Student: The target is a nuclear transport factor 2 family protein from Mycolicibacterium mengxianglii.

Target sequence: MHTFRAAVEAGDFDSLPALFAEDVVFRSPIAHKPYRGRDTLAVILQAVSRVFEDLTYVREIGGASPEKGHEADHALVFTARVGDLEINGCDFLHTGADGLIDEFTVMLRPLKAVNAFAEKMSVEFAKAMEAMQQDKA

Starting binder: SLSKEEREKLIVKGIIQRAVDAYREEIRKHRGKMPFSEYFEKADDALEKLYDKLTKKEKRLFKKYIPVLFSAFKGIVEKTREWKRRRR

Predicted structure:
Amino acid sequence: MHTFRAAVEAGDFDSLPALFAEDVVFRSPIAHKPYRGRDTLAVILQAVSRVFEDLTYVREIGGASPEKGHEADHALVFTARVGDLEINGCDFLHTGADGLIDEFTVMLRPLKAVNAFAEKMSVEFAKAMEAMQQDKA
Amino acid sequence: SLSKEEREKLIVKGIIQRAVDAYREEIRKHRGKMPFSEYFEKADDALEKLYDKLTKKEKRLFKKYIPVLFSAFKGIVEKTREWKRRRR
Repeated sequence: MHTFRAAVEAGDFDSLPALFAEDVVFRSPIAHKPYRGRDTLAVILQAVSRVFEDLTYVREIGGASPEKGHEADHALVFTARVGDLEINGCDFLHTGADGLIDEFTVMLRPLKAVNAFAEKMSVEFAKAMEAMQQDKA
Repeated sequence: SLSKEEREKLIVKGIIQRAVDAYREEIRKHRGKMPFSEYFEKADDALEKLYDKLTKKEKRLFKKYIPVLFSAFKGIVEKTREWKRRRR
């Protein structure tokens, strides 16, 4: 089981940023512009955790997390809900030789559910920013 | 009366609220008028404009008290500027 999947299934979203390279490139399923940076992705993932309900990984392509010194690609297929709508997606992860994920791409279907996801993401991203100010780091 | 730390934290809270309000307003303003991908681009543009209006003191305090969010905010701004240059 890939380490990213294990953390998500455990509900441990706080541990996810450590899996990524500082300069990770994130390609969202909605925006054209890729985002760069572990900290940007951390805020995005906090928002995503509030949008998807009952997220379940159903297939893993590429095997277990790679050994250090080796690059690898993995695809993690999942199902979830956005409100009343079922949504299906895939997390594509490239792991560099240092063992950190340096590219992360998410693809989603079907269109109606993707639109609902985009709408809720716009709300939840703003809330994630608010939540971080209240934690008094 | 408030301590220096409490006053500084209120400034940062104000910066974050301005960012949240600007982001939400861009989403509200463009809803139904363009694809969702473009809404997020407009929202990111609003964060860039806010960043450019922050004083040196405000940026220093933002980084001091909420460094992860400051880094994320700066990353969004830098990618927004880079994206605009590639499209010219």

Tutor: Every structure and binding outcome here comes from computed predictions, not measurements.

Student: The first variant combines Ser71Lys and Lys79Leu. In helix 4, the binder's Ser71 hydrogen-bonds to target Asp39, while Lys79 lies against target Lys33, Pro34 and Arg36. Is predicted binding better or worse?

Tutor: Neither; it looks about equal, so the starting design remains the incumbent. Lys71 still touches Asp39, without the hydrogen bond. Leu79 meets target Lys33 and Tyr35 and removes a positive charge beside Arg36. The changes may offset each other, or both may matter little.

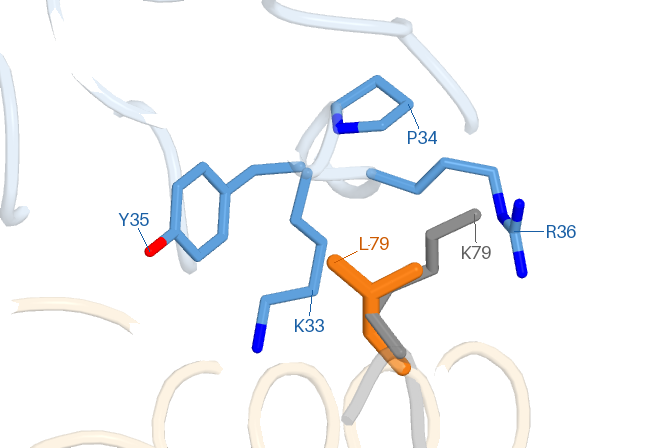
Lys79Leu beside target Lys33, Pro34, Tyr35 and Arg36, with the old side chain gray, the new one orange and target residues blue. Here and below, any dashes link polar atoms that lie close in one sampled model; the text follows the consensus of the predictions, so the two can differ.

Student: What's the verdict on Tyr23Ser with Phe36Val? Tyr23, in helix 1, rests on target Ser122, Phe125 and Met129; Phe36, in helix 2, covers target Asn115, Ala118 and Glu119.

Tutor: Unfavourable, with weaker predicted binding. Ser23 makes no lasting contact, and Val36 reaches only Ala118. Shrinking both aromatics probably leaves this target helix poorly covered.

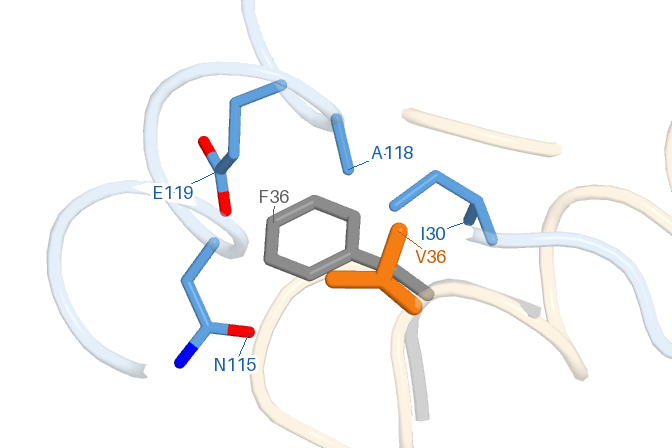
Phe36Val with target Ile30, Asn115, Ala118 and Glu119.

Student: Should Glu41Ala with Leu69Pro count as a downgrade? Glu41, in helix 2, grazes target His32, and Leu69, in helix 4, sits against target Met129 and Met132.

Tutor: Yes, a large predicted downgrade, with no reliable binding arrangement. Proline could distort helix 4 while removing leucine's hydrophobic contacts, though Glu41Ala may contribute too.

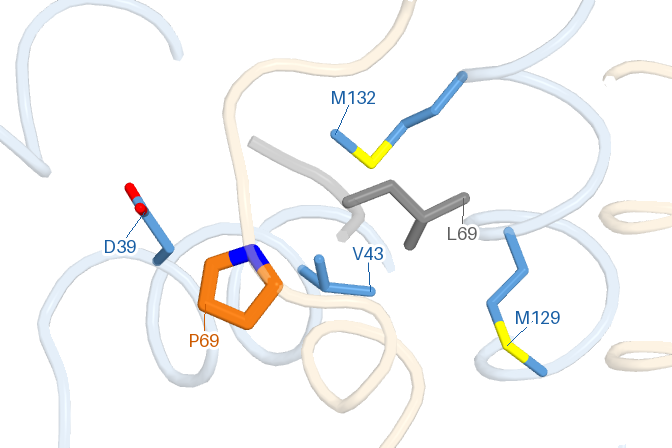
Leu69Pro laid onto the earlier design's pose, with target Asp39, Val43, Met129 and Met132.

Student: Would Ser37Phe with Glu41Tyr be expected to raise or lower binding? Both sit in helix 2 by target His32, which Ser37 contacts and Glu41 just brushes.

Tutor: It is predicted to lower it sharply, and the binder cannot be placed with confidence. Two bulky rings may crowd the target loop carrying His32.

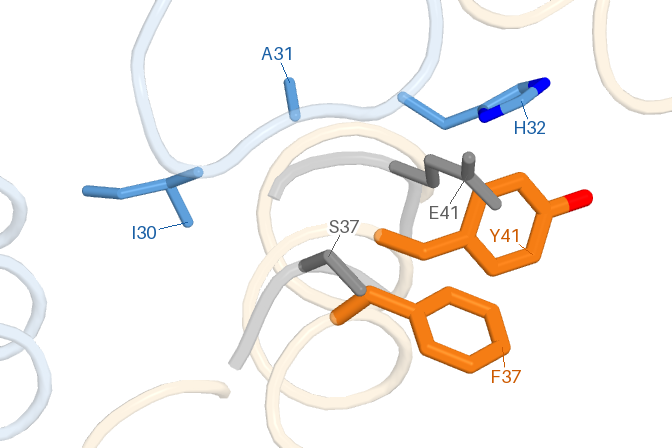
Ser37Phe and Glu41Tyr near target Ile30, Ala31 and His32.

Student: Tell me how Phe40Tyr with Ser71Lys compares. Phe40, in helix 2, nestles among target Ile30, Ala118, Met121 and Ser122, and Ser71 bonds to target Asp39.

Tutor: Much worse in the prediction, which yields no trustworthy complex. Ser71Lys was tolerated in the first variant, so suspicion falls on Phe40Tyr. Its hydroxyl may lack room or a partner in that largely nonpolar spot.

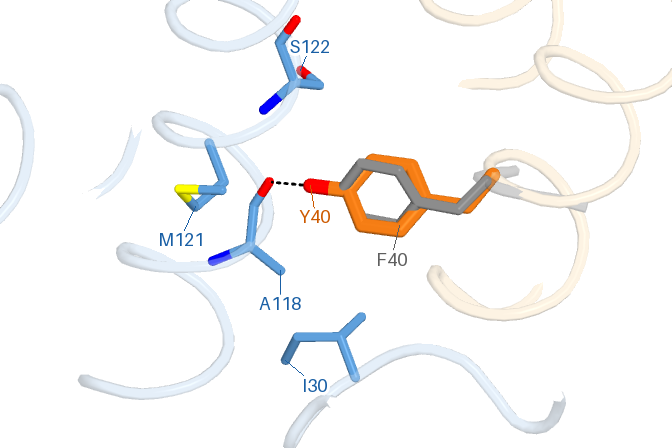
Phe40Tyr amid target Ile30, Ala118, Met121 and Ser122.

Student: And the verdict on Ala72Lys with Lys79Trp? In helix 4, Ala72 touches target Asp39 and Thr40, hydrogen-bonding to the latter through its backbone. Lys79 lies along target Lys33, Pro34 and Arg36.

Tutor: Strongly unfavourable for predicted binding, and no dependable pose emerges. Alanine may allow a close approach that lysine blocks, but the bulky tryptophan could also be responsible.

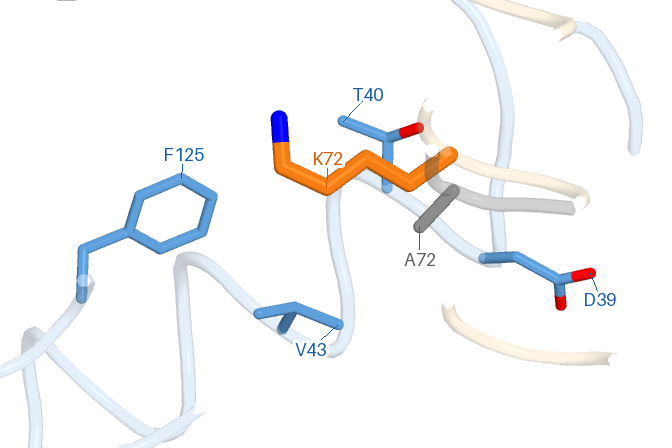
Ala72Lys with target Asp39, Thr40, Val43 and Phe125.

Student: Is Val20Phe with Phe36Lys a downgrade? Val20, in helix 1, meets target Met129 and Glu130, while Phe36 covers target Asn115, Ala118 and Glu119.

Tutor: Yes, a severe predicted one, again leaving the binder's placement uncertain. Phe20 may be too large for its space, and Lys36 replaces a broad hydrophobic face with a flexible, charged chain. Either could be the cause.

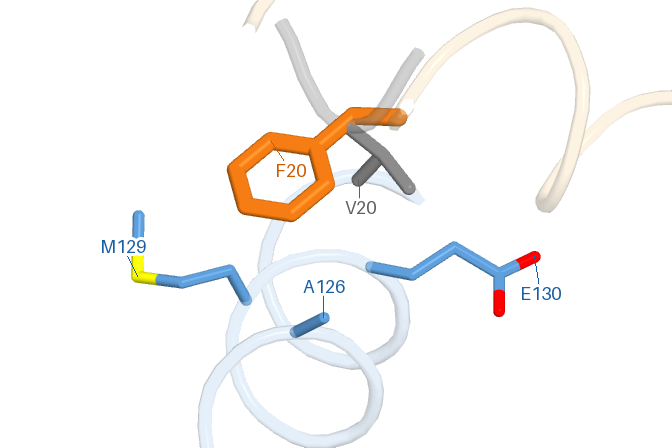
Val20Phe beside target Ala126, Met129 and Glu130.

Student: Would Ala19Ile with Met34Lys be predicted to raise or lower binding? Neither Ala19, in helix 1, nor Met34, in a loop, keeps any contact with the target.

Tutor: Raise it, according to the prediction, so this becomes the incumbent. Ile19 reaches target Met129, while Lys34 stays clear of the interface. Binder Lys9 also picks up a contact with target Asp135. Extra hydrophobic burial around the methionine is a plausible reason, although the mutations aren't separated.

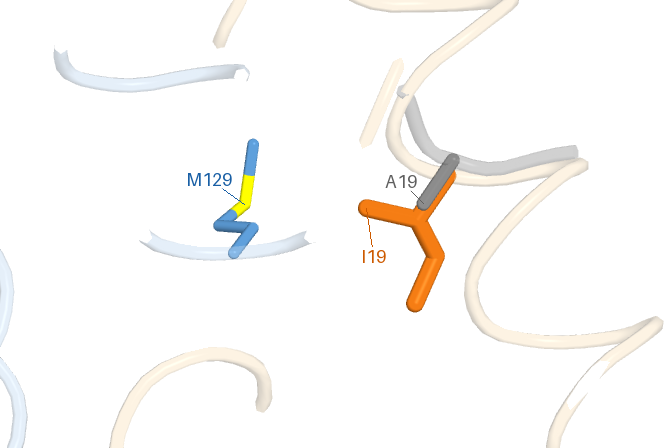
Ala19Ile next to target Met129.

Student: Is Ser71Asn with Lys79Arg better or worse than that incumbent? Ser71 bonds to target Asp39; Lys79 touches target Lys33 and Pro34, near Arg36.

Tutor: Neither; predicted binding is about equal, and the incumbent stays. Asn71 preserves the bond to Asp39. Arg79 hydrogen-bonds to the backbone of target Lys33 and Pro34, but sits near Lys33's positive charge, and binder Asp44 loses its bond to target Tyr35. Gains and losses may cancel.

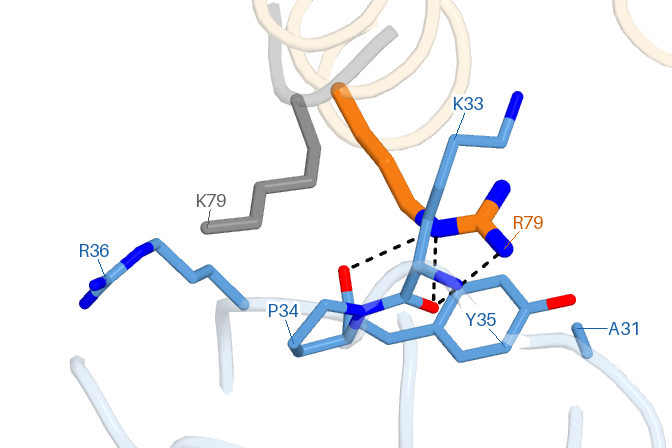
Lys79Arg with target Lys33, Pro34, Tyr35 and Arg36.

Student: What's the verdict when Lys79Arg comes with Tyr23Leu? Lys79 sits as before, and Tyr23 contacts target Ser122, Phe125 and Met129.

Tutor: Favourable: predicted binding improves, and both mutations join the incumbent. Leu23 fits against target Phe125 and Ala126, while binder Phe36 and Tyr39 now reach target Ser122. Arg79 hydrogen-bonds to target Tyr35 and the Pro34 backbone. Since the previous Arg79 variant only tied, leucine may be the difference, perhaps letting its neighbours settle closer while staying hydrophobic, unlike serine.

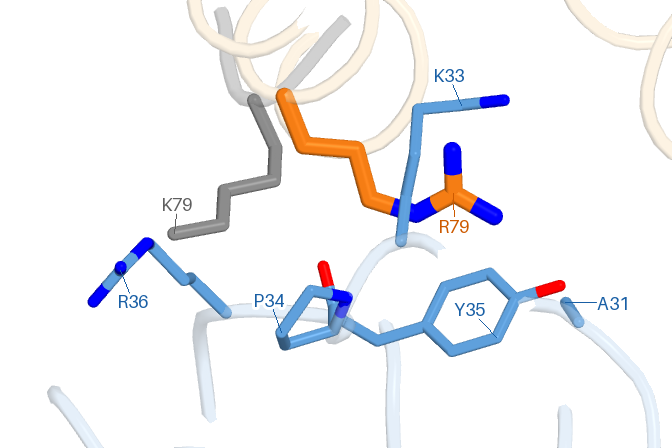
Lys79Arg along the target loop at Ala31, Lys33, Pro34, Tyr35 and Arg36.

Student: Should we consider Lys13Glu with Leu69Gly a downgrade? Lys13, in helix 1, skims target Gln133, and Leu69 contacts target Met129 and Met132.

Tutor: Yes, a large one in the prediction. Glu13 remains peripheral, and Gly69 hardly reaches Met129. Binder Ile19 loses that methionine too, and binder Arg24 loses its salt bridge to target Glu130. Like proline, glycine probably both unsettles the helix and uncovers the methionines, though the charge reversal at 13 could add to the loss.

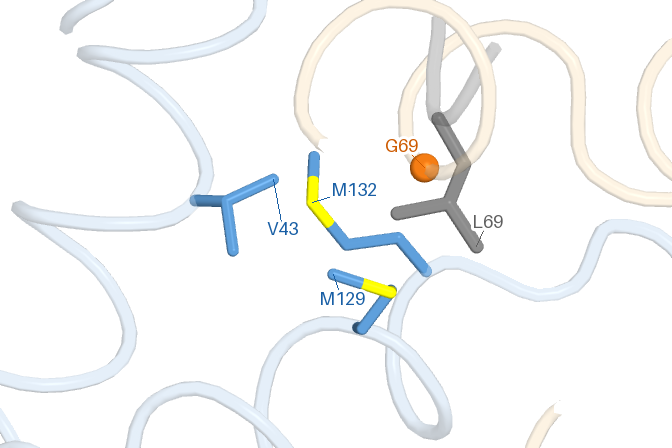
Leu69Gly with target Val43, Met129 and Met132.

Student: Would Arg24Tyr with Ser71Lys be expected to raise or lower binding? Arg24, in helix 1, has that salt bridge to target Glu130, and Ser71 bonds to target Asp39.

Tutor: Lower it considerably, the prediction says. Tyr24 touches target Ala126 but cannot replace the charge pairing, and Lys71 meets Asp39 without a hydrogen bond. Given the earlier tolerance of Ser71Lys, the missing salt bridge is the likelier cause.

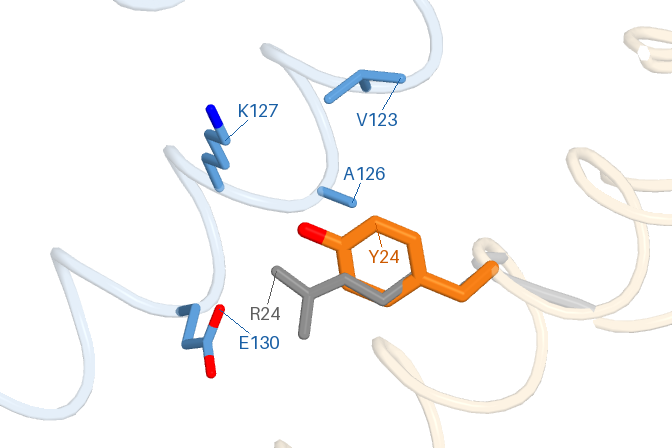
Arg24Tyr near target Val123, Ala126, Lys127 and Glu130.

Student: Tell me whether Leu23Phe with Phe40Ala does better or worse. Leu23 lies on target Phe125 and Ala126, and Phe40 on target Ile30 and Ala118.

Tutor: Far worse, as modelled. Phe23 keeps leucine's partners and adds target Ser122, but Ala40 falls out of contact, probably leaving a cavity. Together with the Phe40Tyr variant, this suggests a snug fit for phenylalanine at 40, although neither variant changes it alone.

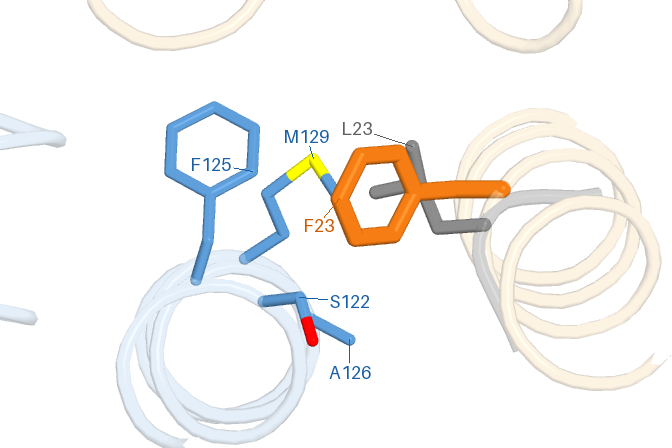
Leu23Phe with target Ser122, Phe125, Ala126 and Met129.

Student: What's the verdict on Glu41Tyr with Thr80Trp? Glu41 and Thr80, in helices 2 and 4, each just brush target Lys33.

Tutor: Very unfavourable, with much weaker predicted binding. Tyr41 only grazes target His32, and Trp80 only grazes Lys33. Binder Phe40 loses target Ala118, and Arg79 its bond to target Tyr35. The rings may disturb the fit, and removing a negative charge near Lys33 may also cost something.

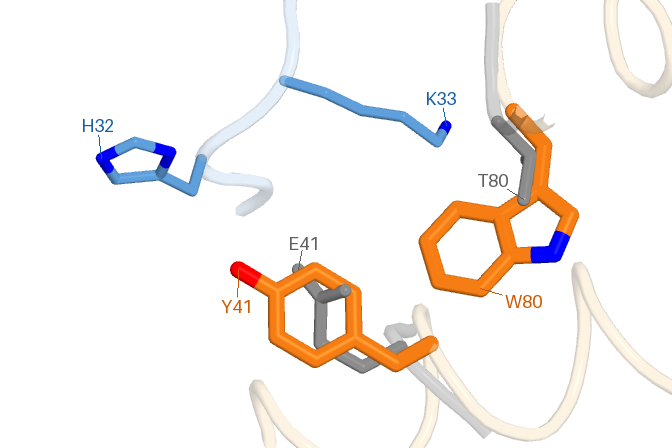
Glu41Tyr and Thr80Trp by target His32 and Lys33.

Student: Is Pro35Tyr with Trp83Leu a downgrade? Pro35, in the loop before helix 2, skims target Asn115; Trp83, in helix 4, lies against target His32 and Lys33.

Tutor: Yes, a steep predicted downgrade. Tyr35 on the binder finds no steady partner, Leu83 retains only Lys33, and binder Asp44 loses its salt bridge to that lysine. Tryptophan's broad ring may help seat this target loop, while proline may shape the binder's own.

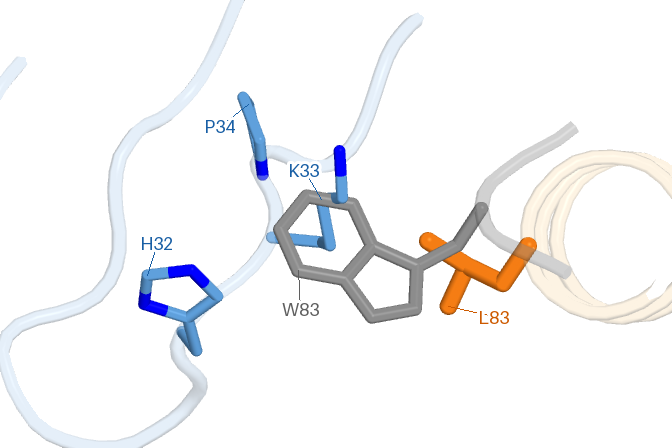
Trp83Leu with target His32, Lys33 and Pro34.

Student: Would Glu41Leu with Val68Ile be predicted to raise or lower binding? Glu41 is at the fringe of target Lys33, and Val68, in helix 4, touches target Asp39 and Met132.

Tutor: Lower it, going by the prediction. Leu41 remains marginal, and Ile68 keeps Asp39 but loses Met132. That loss could matter, as could removing glutamate's charge; these small contact changes don't settle it.

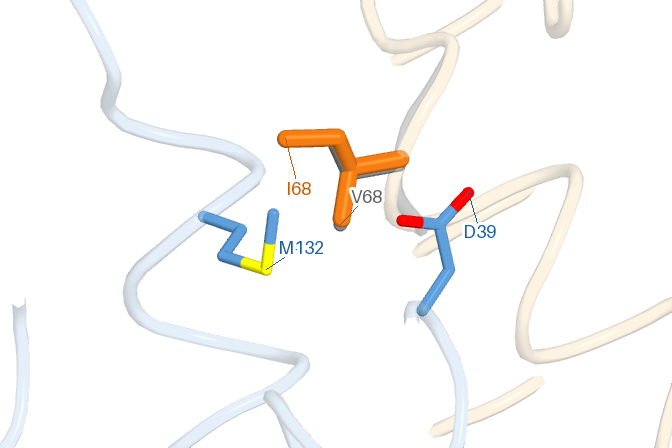
Val68Ile with target Asp39 and Met132.

Student: Is Ile27Leu with Phe36Lys better or worse? Ile27, in helix 1, contacts target Ser122 and Val123. Phe36 covers target Ala118, Glu119 and Ser122, and its backbone hydrogen-bonds to target Asn115.

Tutor: Much worse, by the prediction. Leu27 keeps only Val123, while Lys36 merely skims Asn115, Ala118 and Glu119. Despite the nearby glutamate, lysine forms no salt bridge, so this spot seems to favour surface coverage over charge.

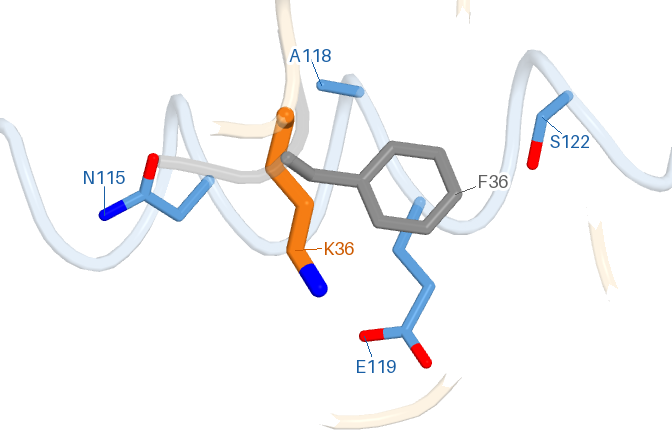
Phe36Lys with target Asn115, Ala118, Glu119 and Ser122.

Student: And the verdict on Gln17His with Phe36Leu? Gln17, in helix 1, lightly touches target Glu130 and Gln133, and Phe36 sits as just described.

Tutor: Strongly unfavourable for predicted binding. His17 drops out of contact. Leu36 reaches Asn115, Ala118 and Glu119, but loses Ser122 and the backbone bond. Valine, lysine and leucine at 36 all accompany losses, suggesting that the flat ring matters, though each comes with another mutation.

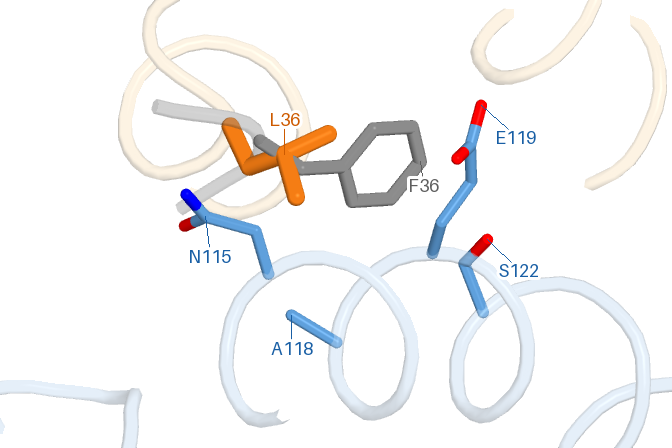
Phe36Leu with target Asn115, Ala118, Glu119 and Ser122.

Student: Should Ile66Asn with Gly75Ser be considered a downgrade? Ile66, in the loop before helix 4, contacts target Gln133, and Gly75, within that helix, grazes target Thr40.

Tutor: No, a predicted upgrade, and both mutations are kept. Asn66 hydrogen-bonds to the backbone of target Met132, and Ser75 to that of target Arg36, although binder Ala72 loses its bond to Thr40. Small polar side chains probably suit these accessible backbone groups, but the credit can't be divided.

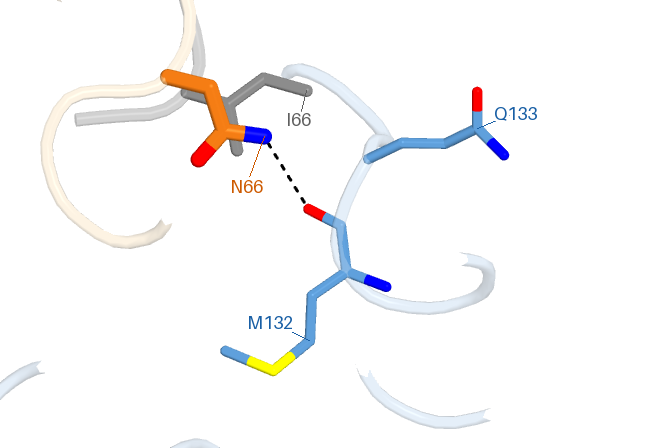
Ile66Asn beside target Met132 and Gln133.

Student: Which design is best overall?

Tutor: That last one, carrying Ala19Ile, Tyr23Leu, Met34Lys, Ile66Asn, Gly75Ser and Lys79Arg. It has a confidently modelled interface and is predicted to bind far better than the start.

Final binder: SLSKEEREKLIVKGIIQRIVDALREEIRKHRGKKPFSEYFEKADDALEKLYDKLTKKEKRLFKKYNPVLFSAFKSIVERTREWKRRRR

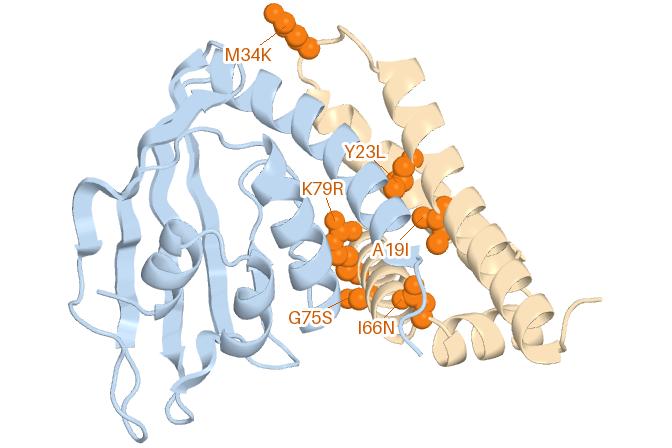
The whole final complex, with the target pale blue, the binder pale orange and side chains that differ from the start as orange spheres.

Student: So what does this target want from a binder?

Tutor: The predictions favour well-fitted hydrophobic side chains along the target helix running from Asn115 to Gln133. On the binder, that means Ile19, Val20 and Leu69 around target Met129, Leu23 against target Phe125, and Ile27 by target Ser122. Phenylalanine is favoured at both 36 and 40, near target Ala118.

Around that core, they favour polar partners: binder Arg24 for target Glu130, and binder Glu41 and Asp44 for target Lys33. Asn66, Ser75 and Arg79 supply hydrogen bonds to the target's backbone, while Trp83 covers the loop at target His32. Positions 71 and 79 tolerate some variety.

Since the mutations come in pairs, the warnings are inferences. The predictions argue against proline or glycine at 69, replacing either phenylalanine, shrinking 23 to serine, removing the charge at 24 or 41, and adding bulk at 20, 37, 72 or 80.